The target is the excisionase of Chroococcidiopsis, or possibly one domain of it, and the binder is a nanobody of 116 residues. Every structure and outcome here is a computed prediction, and none comes from an assay.

Target sequence: MKTANRFQEGDRLLPIEIAKTELEAKLGVGWSRKSIKRKIDQGCPFAWKQGIHYIQIGNKLASVNVDAILRELV

Starting nanobody: EVQLQASGGGLVQAGGSLRLSCAASRSLLDFFYNGWYRQAPGKQRELVASIWSDGSTNYPDSVKGRFAISRDNAENTVYLQMNSLKPEDTAVYYCNTVGLDHRAFWGQGTQVTVSS

In silico complex, binder last:
């Protein structure tokens, strides 16, 4: 069933500076570093999880699993 | 290609300890991220420990202070030391790695069962 593992073999865990560029190119406005962090902190409109869709160290957004995010939006 | 083999799981009583091992087929110097994840039946896989090439670590509150991740570059092995185990820690534990090309590779799971 597709609810078991959202961080898959071959997924790309990209540094935030690279990830934001790819996400903006594919999805348009609203995917800056600040906007991604706001989505994470508010838990809406998506229920993303640490270690699955993103990695924060302390309060700093370090990396994003762009493939997991794109899979959930498409 | 990277192969990861997780081991060290088993049956343990609450309050006990286990050390999990994740042996890599390549040098750990080829990876900038190593993680331990767990999955209980009917639940999503969740991160329980991560270690970065600069030595930084990260833990969720549910295991912080009880679990410790470490790397042994000479043995190409990542460890998860699990102390003060609880029945809620019962799960299949998986390790992964992310290489310098930023792609993730996963090992097979090892079962940890904590009895009350």
């Amino acid at each position: 069933m597709k609810t078991a593992n959202r961080f898959q073999e071959g997924d790309r865990l990209l540094p935030i500076e690279i990830a934001k560029t790819e996400l903006e190119a594919k999805l348009g406005v609203g995917w800056s570093r600040k906007s991604i962090k706001r989505k994470i902190d508010q838990g809406c409109p998506f229920a993303w999880k640490q270690g699955i869709h993103y990695i924060q160290i302390g309060n700093k957004l370090a990396s994003v699993n762009v493939d997991a995010i794109l899979r959930e939006l498409v | 290609e990277v192969q990861l083999q997780a081991s060290g799981g088993g049956l343990v009583q609450a309050g006990g300890s286990l050390r999990l091992s994740c042996a890599a087929s390549r040098s750990l110097l080829d990876f900038f991220y190593n993680g331990w994840y767990r999955q209980a039946p009917g639940k999503q896989r969740e991160l329980v420990a991560s270690i970065w090439s600069d030595g930084s670590t990260n833990y969720p509150d549910s295991v912080k202070g009880r679990f410790a991740i470490s790397r042994d570059n000479a043995e190409n092995t990542v460890y998860l030391q699990m102390n003060s185990l609880k029945p809620e820690d019962t799960a299949v534990y998986y390790c992964n790695t992310v290489g310098l090309d930023h792609r993730a590779f996963w090992g097979q799971g090892t079962q940890v069962t904590v009895s009350s």

Residues are numbered sequentially along each chain, with no antibody numbering scheme. The nanobody's CDR3 runs along a target strand, where H102 makes a backbone hydrogen bond with L13, and A104 does so with G10 and D11. Framework residues Y37, R45, L47 and W106 cover target loops that carry N5, F7, E9, G51 and I52. Y33 in CDR1 rests on the target's L13 and I55, and W52 in CDR2 on its I55, I57 and A62.

What happens with N96→W, at the base of CDR3? The variant is much less likely to bind, by the model. The asparagine only grazes target F7, and with tryptophan the nanobody cannot be placed reliably, perhaps for lack of room.

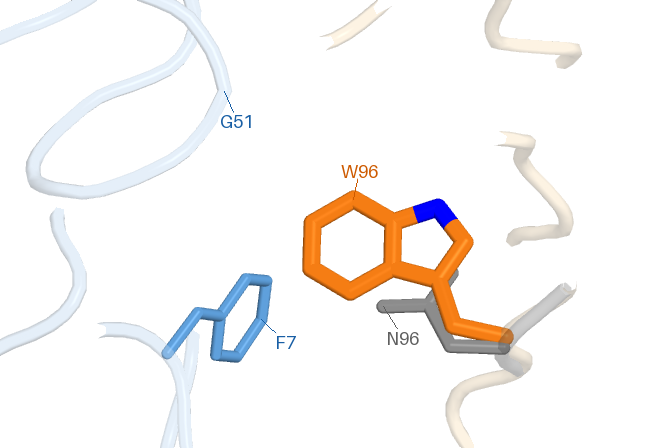
N96→W laid onto the earlier pose near F7 and G51, with the old side chain gray, the new one orange and target residues blue. Dashes in these pictures mark polar contacts in a single prediction; some don't hold up in repeat predictions, and the text doesn't count them.

How about F105→H, farther along CDR3? Predicted binding is improved, and this becomes the running best. Phenylalanine hardly reaches target E9, whereas histidine lies against it and forms a hydrogen bond. A polar ring probably suits the carboxylate better. The binder's R103 also settles against target G10.

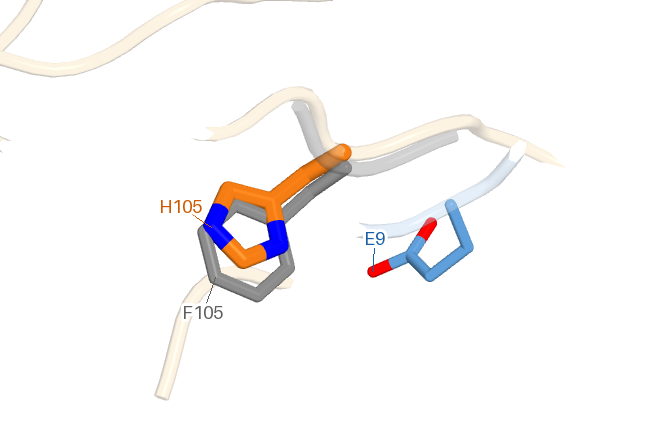
F105→H beside target E9.

What does the neighbouring change A104→T do? It is expected to reduce affinity. Threonine keeps alanine's contact with target F7 and its backbone pairing, and even adds a hydrogen bond to the D11 backbone. But binder R45 leaves target N5 and R103 leaves G10, so the branched side chain may nudge the nanobody out of place.

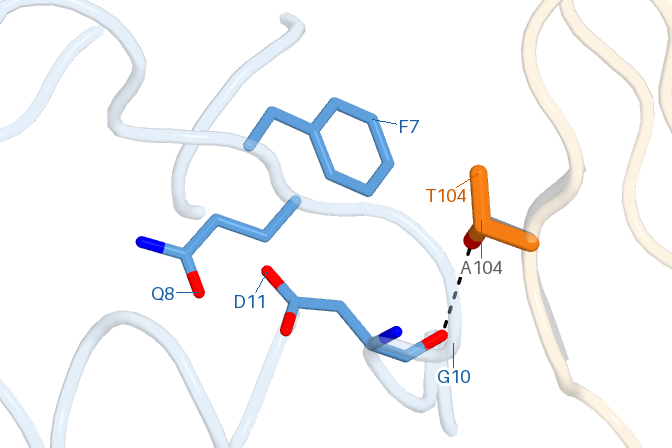
A104→T among target F7, Q8, G10 and D11.

And R103→Q, also in CDR3? This is predicted to weaken binding greatly. Arginine donates a hydrogen bond to the backbone of target G10 and lies against R12, despite their shared charge. Glutamine removes that repulsion, yet gives no dependable complex, which suggests arginine's contacts outweigh the cost.

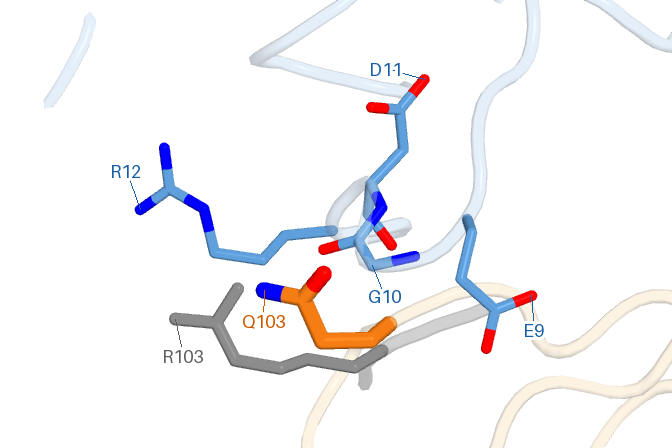
R103→Q laid onto the earlier pose, by target E9, G10, D11 and R12.

What comes of W52→I in CDR2? The change is expected to enhance affinity and is carried forward. Tryptophan spans target I55, I57 and A62, while isoleucine touches only I57. Elsewhere, binder N58 gains target Q50 and R45 trades N5 for a backbone hydrogen bond with R6, although Y33 loses L13 and Q39 loses T3. A compact hydrophobic residue may let the whole face seat better.

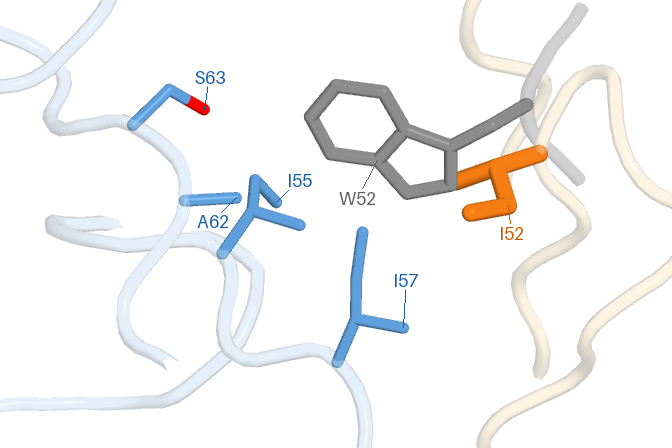
W52→I near target I55, I57, A62 and S63.

Back in CDR3, how does R103→H fare? Predicted binding is sharply reduced, and no trustworthy arrangement emerges. Histidine can donate a hydrogen bond, but may be too short to reach target G10 and lie along R12 as arginine does.

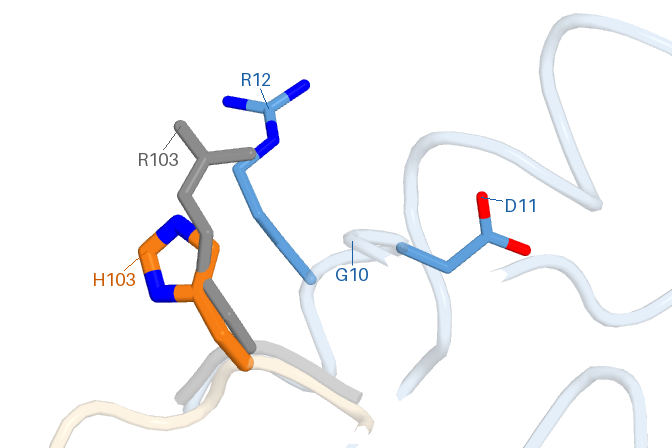
R103→H beside target G10, D11 and R12.

What about N58L's CDR2 site and position 105 together, in N58→L/H105→F? The pair is predicted to be strongly deleterious. Beforehand, N58 touches target Q50 and H105 hydrogen-bonds to E9; afterwards, the binder's position is uncertain. Phenylalanine cannot make that bond, but this variant alone cannot divide the blame.

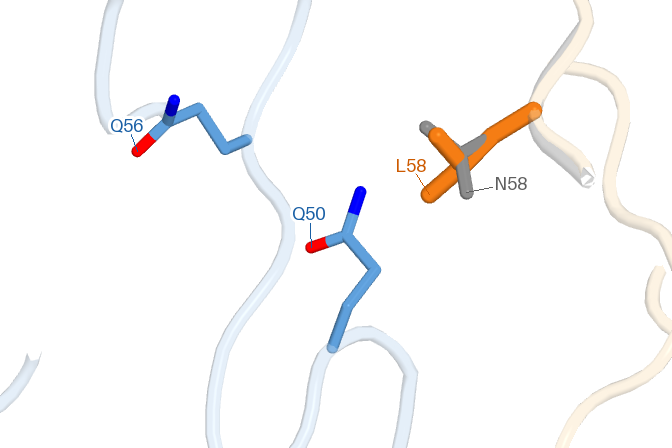
N58→L laid onto the earlier pose, near target Q50 and Q56.

What follows from V98→F in CDR3? By the model, the nanobody is far less likely to bind. Valine sits against target L13, and with phenylalanine the complex is no longer well defined. The ring is hydrophobic too, so shape or size is the likelier problem.

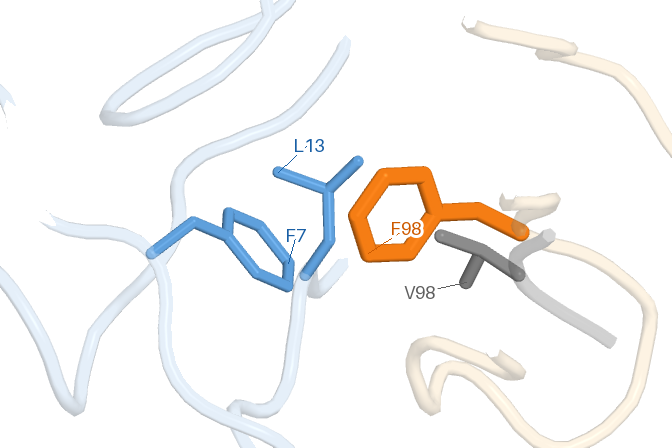
V98→F next to target F7 and L13.

Where does R103→V lead? It is expected to reduce affinity greatly. Valine still touches target G10, but loses the hydrogen bond and the contact with R12. Binder Q44, R45 and N58 also lose their links to target K2, R6 and Q50, so the disturbance seems to spread well beyond CDR3.

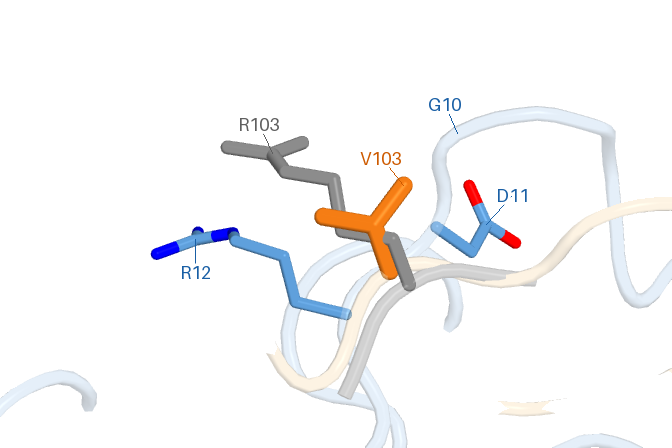
R103→V with target G10, D11 and R12.

And an aromatic residue there, R103→Y? Again the change is predicted to weaken binding severely, with no reliable placement. Tyrosine is long and can donate a hydrogen bond, but its rigid ring presumably cannot follow arginine's path past target G10 and R12.

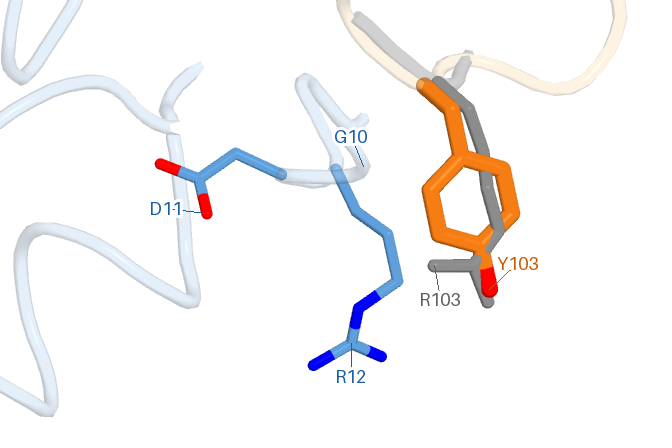
R103→Y laid onto the earlier pose, by target G10, D11 and R12.

What of F32→N/N58→L, in CDR1 and CDR2? Together they are predicted to be beneficial, giving a new running best. F32 only brushes target L13 and N32 makes no lasting contact, while leucine keeps position 58 against Q50. Binder Y33 regains L13, and R45 moves from R6 to A4 and N5, as Q44 loses K2 and R6. Neither change can be credited alone, but leucine is tolerated here, which suggests that H105→F contributes to the earlier pair's drop.

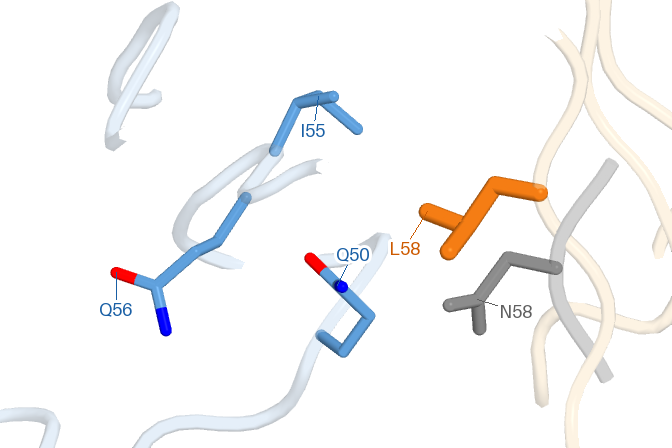
N58→L near target Q50, I55 and Q56.

What does A104→G do? Predicted binding is greatly reduced. Alanine's contact with target F7 and its backbone pairing with G10 and D11 disappear, and the nanobody shifts, loosening Y33 and R45. Glycine lacks the methyl group and may leave the strand too flexible.

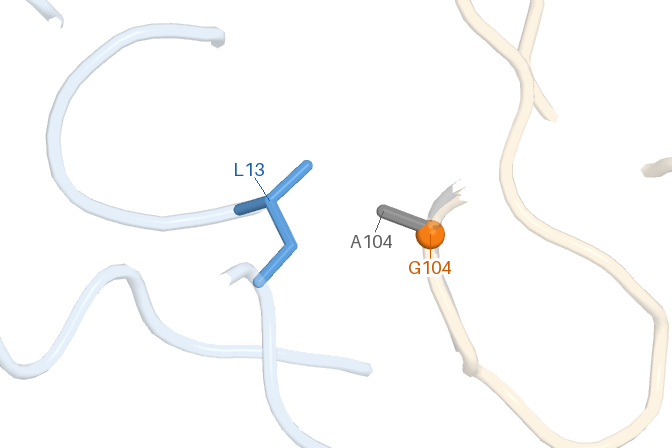
A104→G near target L13, with the old binder laid onto the new pose.

How does Y33→N/S56→A, in CDR1 and CDR2, compare? The pair is predicted to be roughly neutral, so the running best stays. Asparagine only skims target L13 and I55, which tyrosine covers, while alanine meets I57 more fully than serine does. A loss and a gain may cancel, though neither is tested alone.

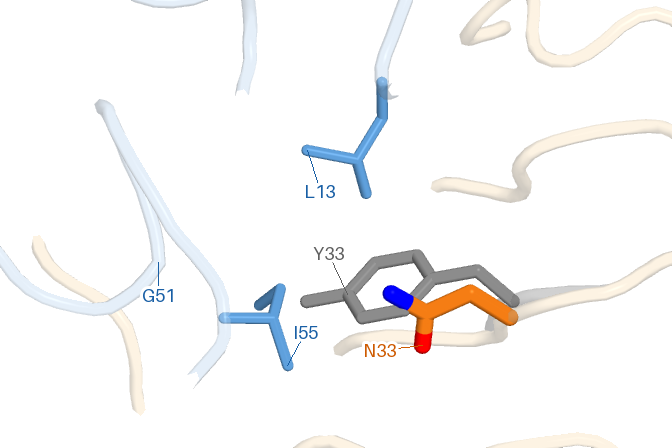
Y33→N by target L13, G51 and I55.

What is the effect of H102→L in CDR3? The variant is much less likely to bind, by the model. Yet leucine keeps the backbone hydrogen bond with target L13 and the contacts with L14 and P15. The contacts do not explain this result.

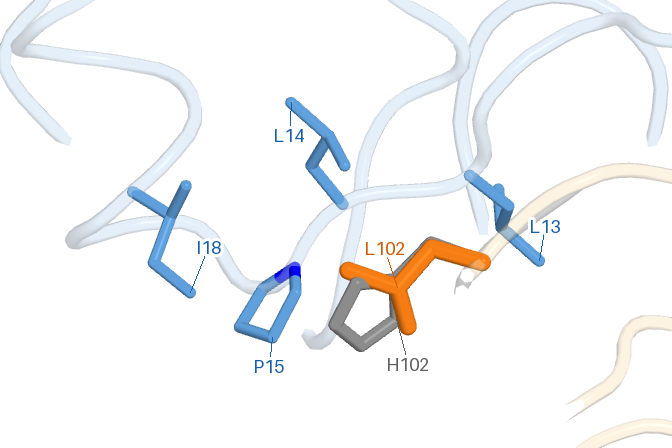
H102→L against target L13, L14, P15 and I18.

And V98→I, which adds a single carbon? It is predicted to be highly deleterious. Valine's fit against target L13 gives way to a complex the model cannot settle. Taken with the phenylalanine variant, this suggests very little spare room.

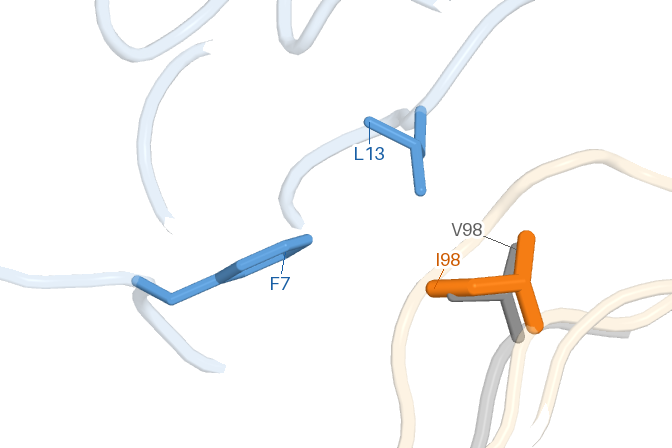
V98→I next to target F7 and L13.

What happens with I52→Q in CDR2? This is predicted to weaken binding. Glutamine still touches target I57, but binder L47 loses Q50. A polar amide is probably a poorer partner than isoleucine for this hydrophobic patch.

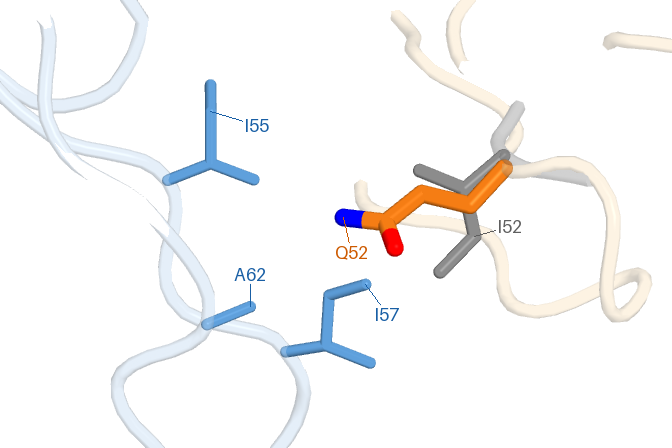
I52→Q near target I55, I57 and A62.

How does Y33→W/R103→A fare? The pair is expected to reduce affinity steeply. Tyrosine's hold on target L13 and I55 and arginine's on G10 and R12 are replaced by no credible docking. The other variants at 103 suggest that losing arginine could suffice, so tryptophan's effect remains unknown.

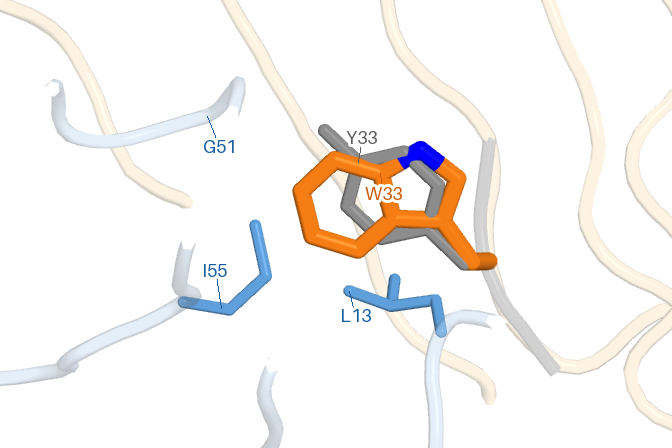
Y33→W laid onto the earlier pose, by target L13, G51 and I55.

What about A104→L? Predicted binding is reduced by a wide margin. Leucine keeps target F7 and the backbone pairing, and adds contact with D11. However, binder Y37 loses I52, and R45 loses A4 and N5. As with threonine, extra bulk seems to win a local contact while prying the framework away.

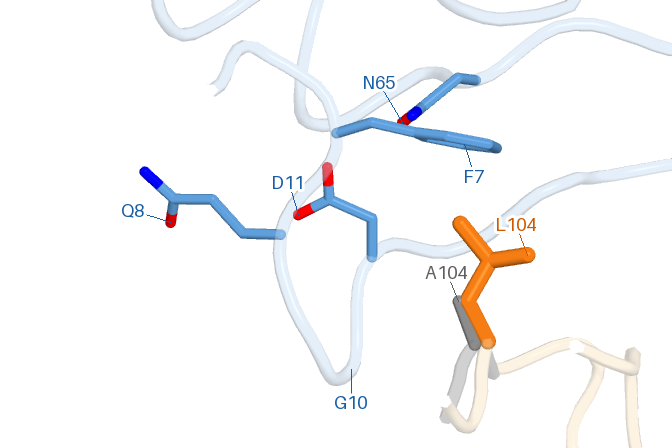
A104→L among target F7, Q8, G10, D11 and N65.

The best design overall carries F32→N/W52→I/N58→L/F105→H. It is far more likely to bind than the start, by the model, and its interface is predicted with confidence.

Final nanobody: EVQLQASGGGLVQAGGSLRLSCAASRSLLDFNYNGWYRQAPGKQRELVASIISDGSTLYPDSVKGRFAISRDNAENTVYLQMNSLKPEDTAVYYCNTVGLDHRAHWGQGTQVTVSS

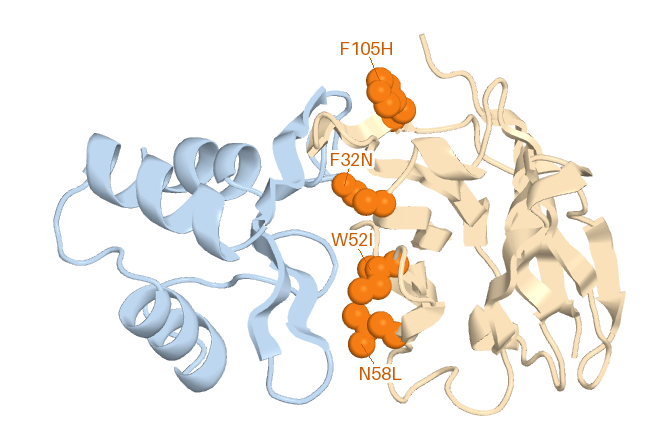
The whole final complex, with the target pale blue, the binder pale orange and the side chains that differ from the start as orange spheres.

For this target, the predictions favor a CDR3 that pairs its backbone with the strand from G10 to L13 and carries closely fitted side chains. That means valine at 98 against L13, histidine at 102 by L14 and P15, arginine at 103 reaching G10 despite nearby R12, alanine at 104 over F7, and histidine at 105 bonding to E9. In CDR2, they favor a compact hydrophobic residue at 52 against I57, and accept leucine at 58 alongside asparagine at 32. Framework residues Y37, Q44, R45, L47 and W106 hold the target's loops, though none is varied here.

The predictions argue against extra bulk at binder positions 96, 98 and 104, glycine at 104, leucine at 102, glutamine at 52 and every replacement tried for R103. They also caution against judging a change by the local contacts it adds, since it may cost others across the interface.